# Fitting a nanobody to a Nocardia excisionase family protein

The surface covered by this nanobody was made of hydrophobic side chains on short helices, bordered by loops with exposed backbone and a few polar groups. It belonged to an excisionase family DNA-binding protein from Nocardia, and the sequence used may be just one domain. All structures and binding effects described here were computed, so however reasonable they look, they remain predictions.

Target sequence: MNDKQLYEVLLRLDAAPTISVDDFALLVGIGRSTAYAAIAAGEVPSVRVGRRVRVPSAWVQSQLHRDGRQSDSQSVDRS

Starting nanobody: QVQLVESGGGLVQPGRSLRLSCAASGYISNIFLMAWYRQAPGKQRELVASIFSGGVADYADSVKGRFTISRDNGKNTVYLQMNSLKPEDTAVYYCNVNRRDYWGQGTQVTVSS

Modelled complex:
């Protein structure tokens, strides 16, 4: 159910440079049509892979992850 | 460190309205998504509405047509206009930014005749 789906999405997120728009929608908790609207509005980056629109995994991880080094700051690696 | 302060809750009769506010402060570099969640006693926290920085919004089916989410990017503040309130809307309401595991104290909304 939801836990299994989330686990599988997280595996795909870690394994590939992009994820599907459906996977992104699941991670954020929004509908598929809302996710496509956000992409069309430029709020979510996308790339074309073949004829499909995908969301860059690194961007998703940077927005949804808590990275203790970078989570709330642009000022990393100063020393 | 991010601080989230929810306000605007209260006790109201069914059919009435409330407007919730949440200010996000502290060390915040980029807020692409703001959201409202709610948690009733004995239930899991559930997503109510979310909004991207440019205004694209999404709603849980149970609140569509009754609730409206909006945000003020200059103030890092998200709002929830709750119309036609029902007893089932009774919960503590929490805001959230970027799906991060940071939560404020929440604001209690009680809808009771």
């Amino acid at each position: 159910m939801n836990d299994k789906q989330l686990y599988e999405v997280l595996l795909r997120l870690d394994a590939a440079p992009t994820i599907s728009v459906d996977d992104f929608a699941l991670l954020v908790g929004i509908g598929r049509s809302t996710a496509y609207a956000a992409i069309a509005a430029g709020e979510v980056p996308s790339v074309r892979v073949g004829r499909r629109v995908r969301v860059p995994s690194a961007w998703v991880q940077s927005q949804l992850h808590r990275d203790g080094r970078q989570s709330d700051s642009q000022s990393v690696d100063r020393s | 460190q991010v601080q989230l302060v929810e306000s605007g809750g209260g006790l109201v009769q069914p059919g009435r309205s409330l407007r919730l506010s949440c200010a996000a402060s502290g060390y915040i570099s980029n807020i692409f998504l703001m959201a409202w969640y709610r948690q009733a006693p004995g239930k899991q926290r559930e997503l109510v509405a979310s909004i991207f920085s440019g205004g694209v919004a999404d709603y849980a089916d149970s609140v569509k047509g009754r609730f409206t989410i909006s945000r003020d990017n200059g103030k890092n503040t998200v709002y929830l206009q709750m119309n036609s309130l029902k007893p089932e809307d009774t919960a503590v309401y929490y805001c959230n930014v970027n799906r991060r595991d940071y939560w404020g104290q929440g604001t209690q909304v009680t809808v009771s005749s």

Residues are numbered sequentially along each chain, not by an antibody scheme. At the start, the binder's CDR1 loop placed F32 against the target's W59, Q63 and L64. CDR2 lay across the target's I30, T34, A38 and E43, while CDR3 reached its L27, V28 and R66. Each step made replacements in the binder and was compared with the reference, the best design up to that point.

## Step 1: S53->R and G54->K

These CDR2 replacements were together predicted to stabilize the complex, and the variant became the reference. Both positions kept their backbone hydrogen bonds to the target's E43, and K54 also rested against it. Elsewhere, the binder's F32 gained contact with V44, while its N30 lost a hydrogen bond to Q63. Positive charge near a glutamate may have helped, although no salt bridge appeared.

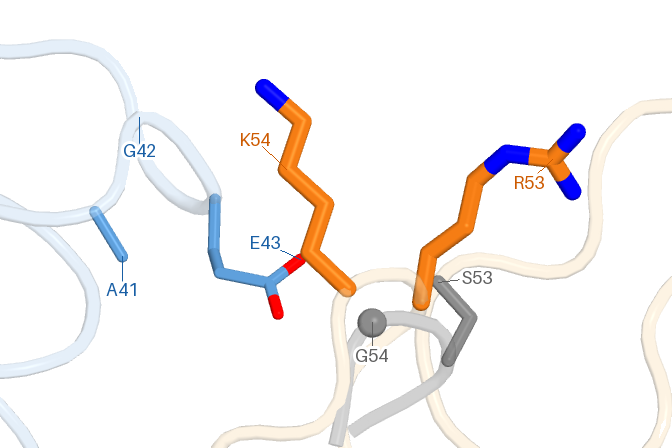
S53->R and G54->K beside A41, G42 and E43, with old side chains in gray, new ones in orange and target residues in blue. In every panel, a dashed line is a polar contact in that particular model; a bond that most other predictions lack is treated as absent in the text.

## Step 2: F32->R and N98->S

Pairing F32->R in CDR1 with N98->S in CDR3 was predicted to diminish binding sharply. F32 had nestled among the target's F24, V44, W59, Q63 and L64, but in the shifted pose arginine only grazed W59 and Q63. Position 98 made little contact before or after. Putting a charge in a largely hydrophobic patch was the likelier problem, though it was not tested alone.

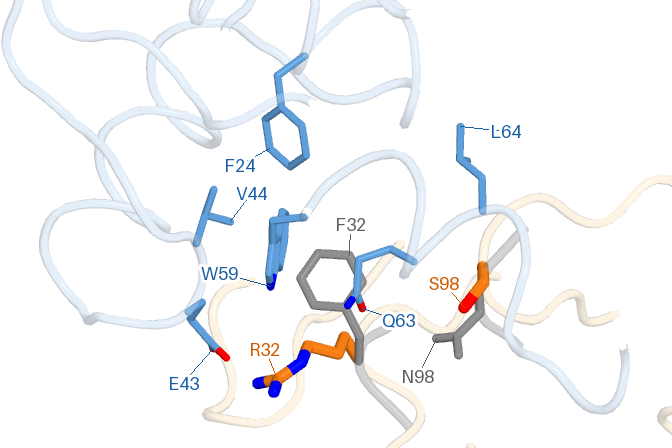
F32->R and N98->S with the target's F24, V44, W59, Q63 and L64.

## Step 3: F32->L and V56->G

F32->L with the CDR2 replacement V56->G was predicted to destabilize the complex severely. No reliable pose emerged, so new contacts could not be read. Leucine kept position 32 hydrophobic, whereas glycine removed a side chain that had leaned on the target's A37, A38 and E43, and may have loosened the loop. Either change could have been responsible.

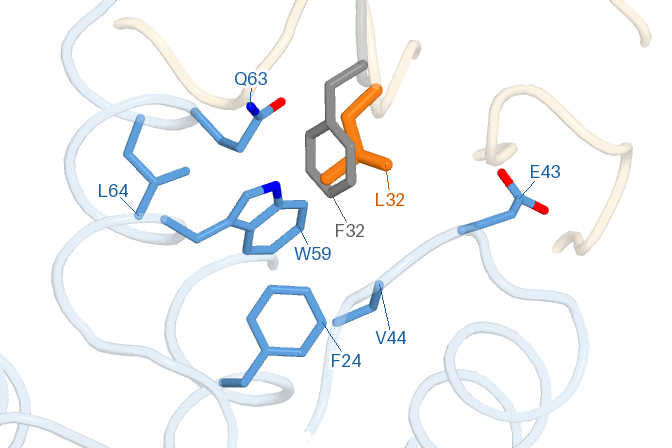
F32->L near the target's F24, V44, W59, Q63 and L64.

## Step 4: F52->H and K54->N

A large loss of binding was predicted for this CDR2 pair, and the binder could not be placed with confidence. F52 had been surrounded by the target's F24, I30, A38, E43 and V44, a mostly nonpolar site that would probably suit a smaller, polar histidine poorly. Asparagine also removed the long, positive side chain beside E43.

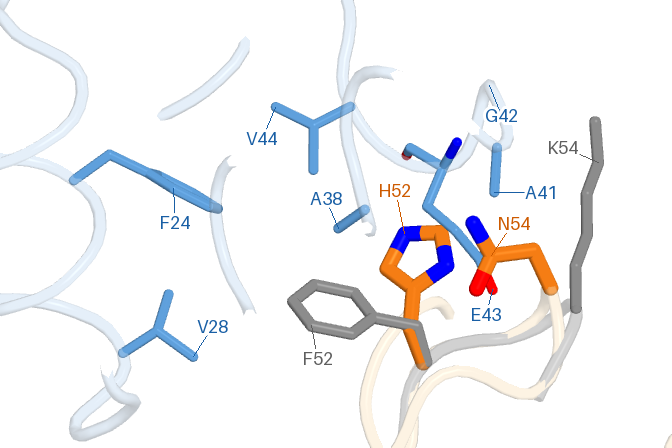
F52->H and K54->N, overlaid on the earlier pose, near the target's F24, A38, E43 and V44.

## Step 5: K54->G and D58->E

Restoring glycine at 54 while lengthening the acid at 58, both in CDR2, was predicted to diminish binding. G54 kept its backbone bond to the target's E43 but no longer nestled against it. E58 still touched I30 and T34 and bonded to the G31 backbone, yet lost aspartate's hydrogen bond to T34. The binder shifted, and its R53 lost the bond to E43, so the cost may have been shared between the sites.

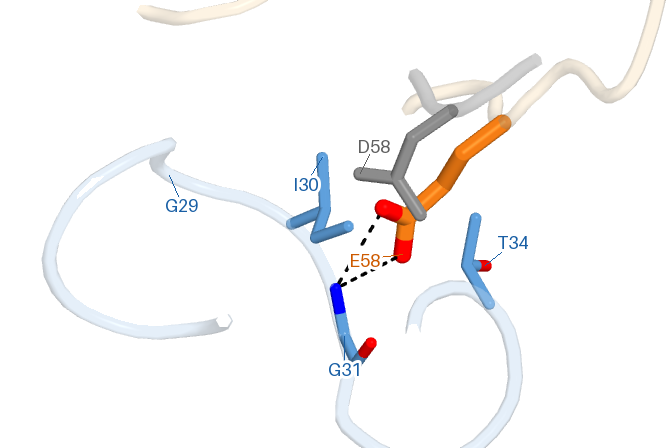
D58->E beside the target's G29, I30, G31 and T34.

## Step 6: F52->H and D101->Y

F52->H, this time with D101->Y in CDR3, was predicted to destabilize the complex greatly. Again there was no trustworthy pose. The binder's D101 had made no consistent contact with the target, so suspicion fell on the histidine shared with step 4, though neither step isolated it.

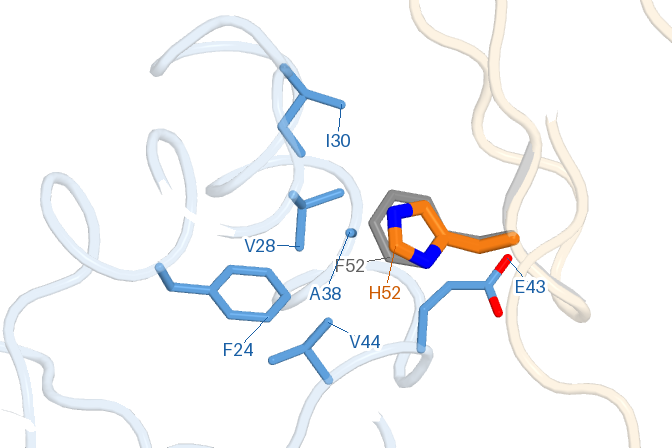
F52->H, overlaid on the earlier pose, among the target's F24, I30, A38, E43 and V44.

## Step 7: R99->G

On its own, this CDR3 replacement was predicted to diminish binding. R99 had hydrogen-bonded to the backbone of the target's L27 and V28 and lain against V28 and L64; glycine merely brushed L27 and V28. As the binder moved, its R100 formed a salt bridge with the target's D67. With R100 next door, that rearrangement apparently did not make up for the lost contacts.

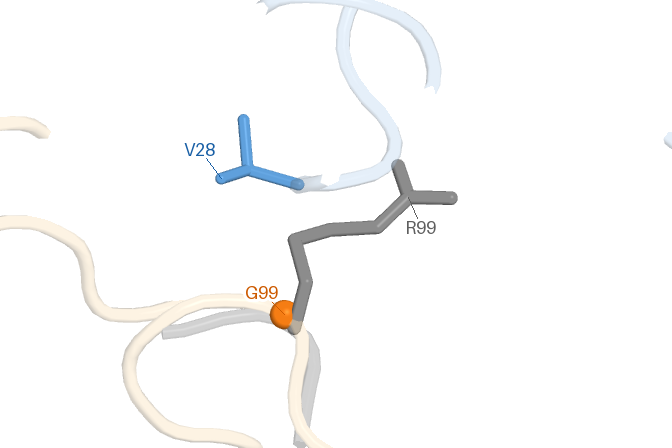
R99->G near the target's V28, with the old binder overlaid on the new pose.

## Step 8: N98->S and R100->H

Binding was predicted to diminish with these CDR3 replacements. Position 98 remained at the fringe of the interface, while H100 found no lasting partner where arginine had rested on the target's H65. The pose moved, separating the binder's F32 from V44 and its R99 from L64. These losses could explain the result, but could not be assigned to one replacement.

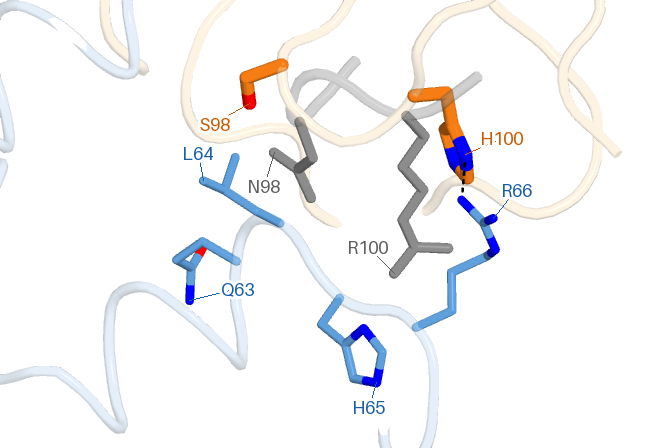
N98->S and R100->H near the target's Q63, L64, H65 and R66.

## Step 9: R99->G and R100->Q

Replacing both CDR3 arginines was predicted to boost binding, and this variant became the reference. G99 again gave up the hydrogen bonds to the target's L27 and V28, but Q100 settled against L64, where R100 had touched H65. In the new pose, the binder's F32 traded V44 for V28, F52 left F24, and the framework residue L47 left G29.

This variant differed from step 7 only at position 100, so glutamine made the difference when 99 was glycine. A shorter, neutral side chain may have fitted better beside L64.

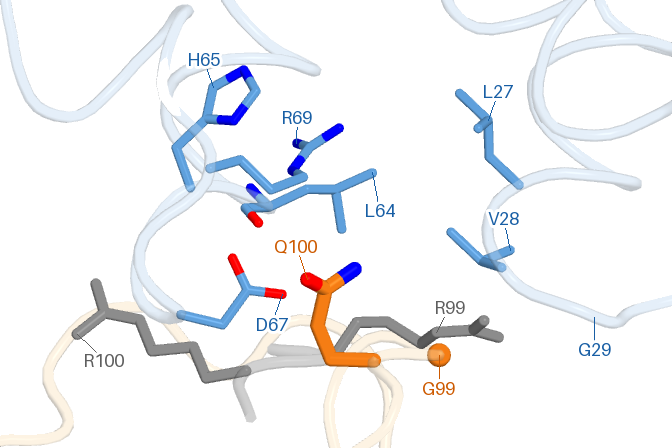
R99->G and R100->Q near the target's L27, V28, L64, H65 and D67.

## Step 10: L33->R

In CDR1, L33->R was predicted to destabilize the complex strongly. Leucine had sat against the target's V28, whereas arginine lay on I30. The binder shifted, its F32 losing L64 and its V56 losing A37. A long, charged side chain probably could not take leucine's place among these nonpolar neighbours.

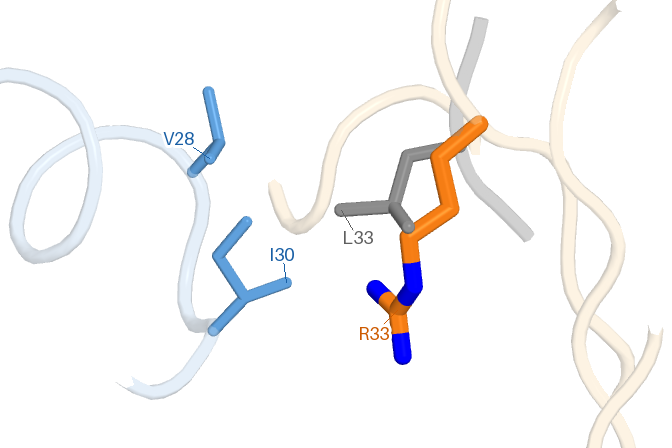
L33->R beside the target's V28 and I30.

## Step 11: F32->L

Made alone, F32->L was predicted to stabilize the complex and was carried forward in the new reference. Leucine retained contact with the target's F24, W59 and Q63 but gave up V28 and L64. With the change in pose, the binder's F52 regained F24 and R53 formed a hydrogen bond to Q63, although V56 lost A37.

The smaller hydrophobe may have let CDR2 seat better. This cast suspicion on V56->G in step 3, although CDR3 had changed since then.

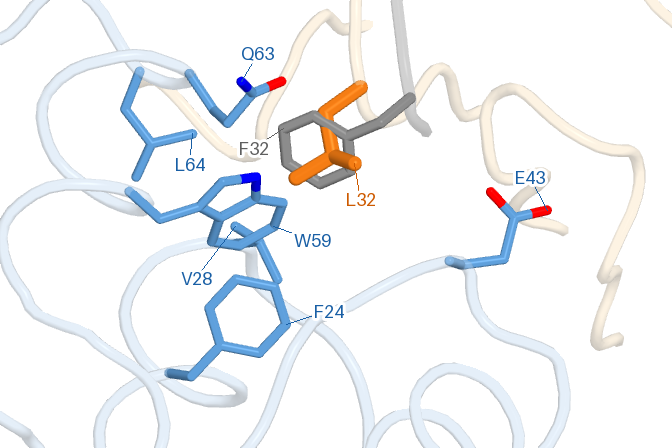
F32->L among the target's F24, V28, W59, Q63 and L64.

## Step 12: L32->G

Trimming the same position to glycine was predicted to diminish binding greatly. Contact with the target's F24 and W59 vanished, leaving only a light touch on Q63. The binder moved and picked up contacts with G29, I30 and A38, but its R53 lost Q63 and its N98 lost L64. The patch evidently still needed a hydrophobic side chain.

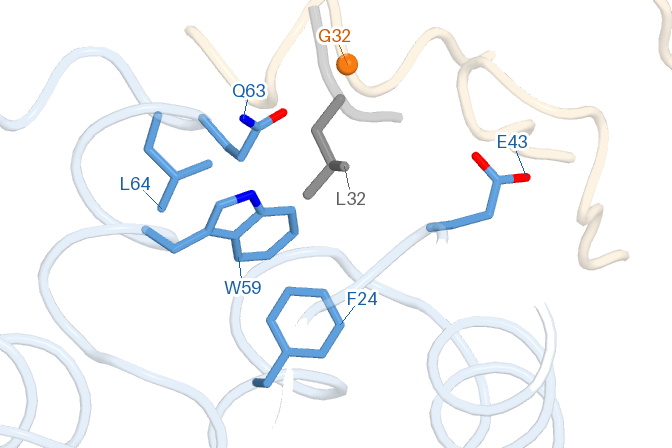
L32->G near the target's F24, W59, Q63 and L64.

## Step 13: F52->R and D58->V

The complex was predicted to be far less stable with this CDR2 pair, and no dependable pose was found. Arginine put a charge where F52 had met the target's F24, I30, A38 and V44, while valine could not make D58's hydrogen bond to T34. Both changes were plausible liabilities.

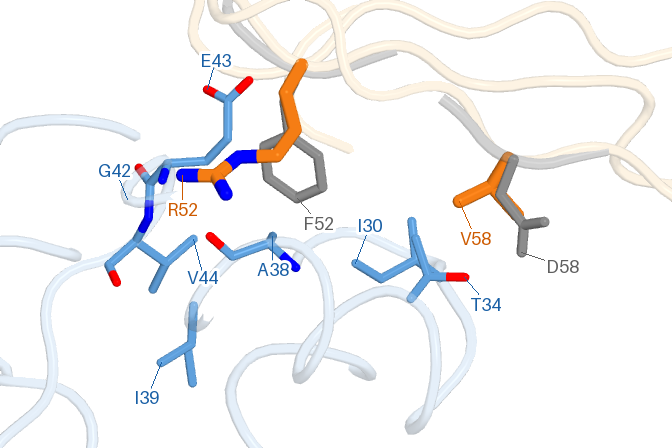
F52->R and D58->V, overlaid on the earlier pose, near the target's I30, T34, A38, E43 and V44.

## Step 14: L32->F and G99->R

Returning both positions to their starting residues was predicted to destabilize the complex markedly. Yet F32 added the target's L64 to leucine's contacts, and R99 regained V28 and a hydrogen bond to the L27 backbone. The pose shifted, however, breaking the binder's R53 bond to Q63 and its N98 contact with L64, as in step 12. Local gains may have mattered less than how the whole binder sat.

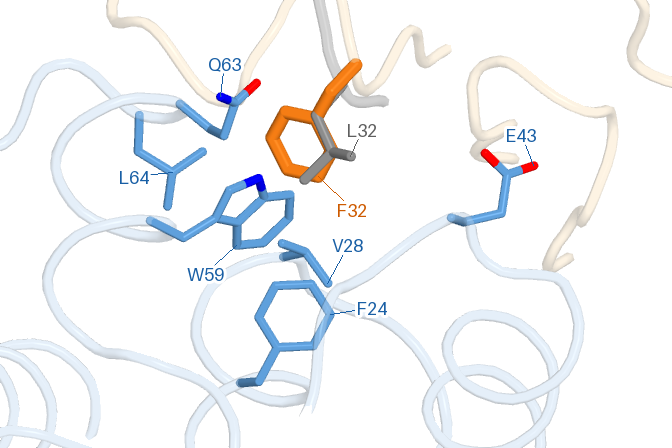
L32->F among the target's F24, V28, W59, Q63 and L64.

## Step 15: L33->V

This conservative CDR1 replacement was predicted to diminish binding steeply. Valine touched the target's V28 just as leucine had, and the binder's framework residue Y37 even gained a hydrogen bond to the G29 backbone. The contacts did not explain the loss.

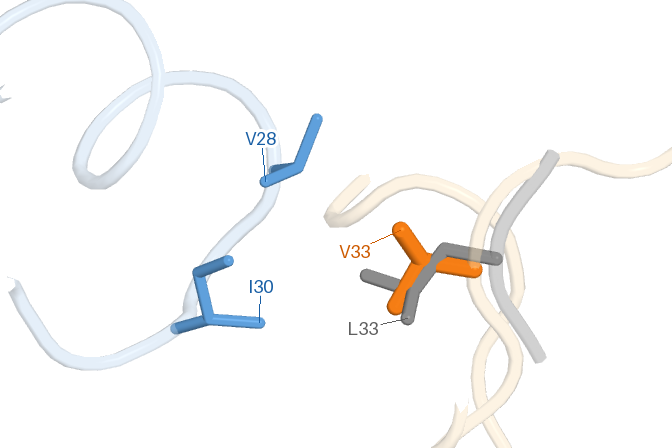
L33->V beside the target's V28 and I30.

## Step 16: L33->G and K54->G

Glycine at both positions was predicted to destabilize the complex, though less than valine at 33 had. G33 exchanged side-chain contact with the target's V28 for a hydrogen bond between backbones. G54 kept its backbone bond to E43 but lost lysine's side-chain contact there and its bond to the G42 backbone. The binder shifted, pulling L32 off F24 and W59 and breaking R53's bond to E43; new contacts with V28, I30 and Q63 apparently did not compensate.

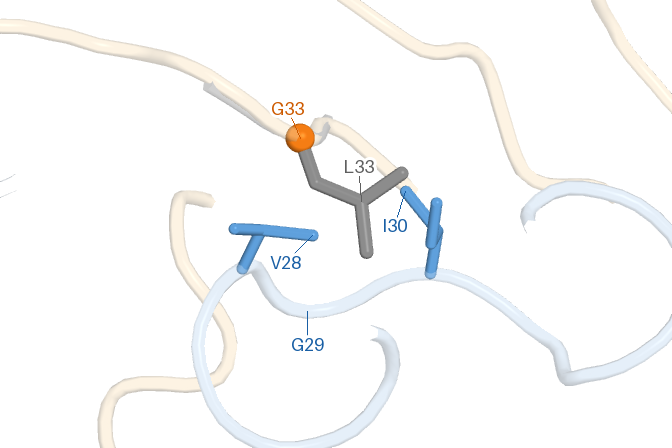
L33->G near the target's V28, G29 and I30, with the old binder overlaid on the new pose.

## Step 17: G55->S and N98->K

G55->S in CDR2 with N98->K in CDR3 was predicted to diminish binding drastically, and the pose became uncertain. G55 had bonded through its backbone to the target's E43, perhaps using a conformation easiest for glycine. N98 had bonded to the Q63 backbone and rested on L64, where a longer, charged lysine might not fit. The two effects could not be separated.

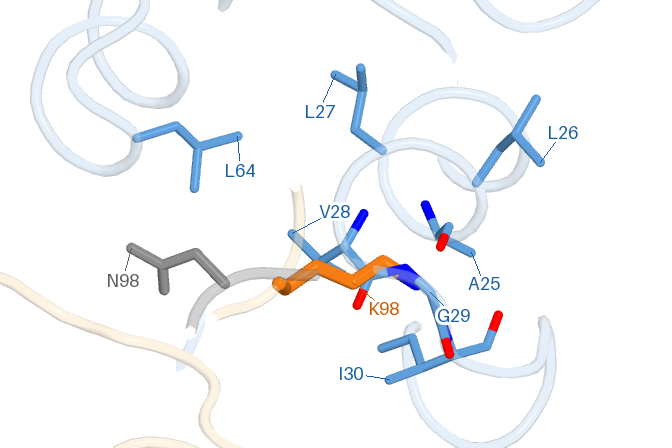
N98->K, overlaid on the earlier pose, near the target's L27, V28, I30 and L64.

## The final design

The best design was the reference from step 11, carrying F32->L, S53->R, G54->K, R99->G and R100->Q. It had a confidently modelled interface and was predicted to bind far better than the starting nanobody.

Final sequence: QVQLVESGGGLVQPGRSLRLSCAASGYISNILLMAWYRQAPGKQRELVASIFRKGVADYADSVKGRFTISRDNGKNTVYLQMNSLKPEDTAVYYCNVNGQDYWGQGTQVTVSS

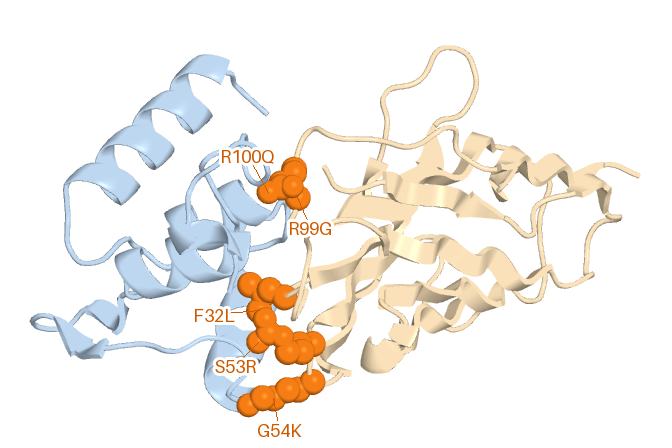
The whole final complex, with the target in pale blue, the binder in pale orange and side chains that differ from the start as orange spheres.

## What this target wants from a binder

The predictions favored hydrophobic side chains at the centre of the interface: the binder's F52 against the target's F24, I30, A38 and V44, L33 against V28, and L32 against F24, W59 and Q63. At 32, leucine outperformed both phenylalanine and glycine once CDR3 carried G99 and Q100.

Around that centre, they favored the binder's R53, K54, G55 and V56 making backbone hydrogen bonds to the target's E43, with R53 also reaching Q63 and K54 reaching G42. Short polar side chains completed the rim, D58 bonding to T34 and N98 to the Q63 backbone. Glycine at 99 was favored with glutamine at 100, but not with arginine there.

The changes to avoid, by these predictions, were arginine at 32, 33 or 52, histidine at 52, shrinking L33, and stripping the side chain from 32, 54 or 56. Several of these were seen only in pairs, which makes those warnings less certain.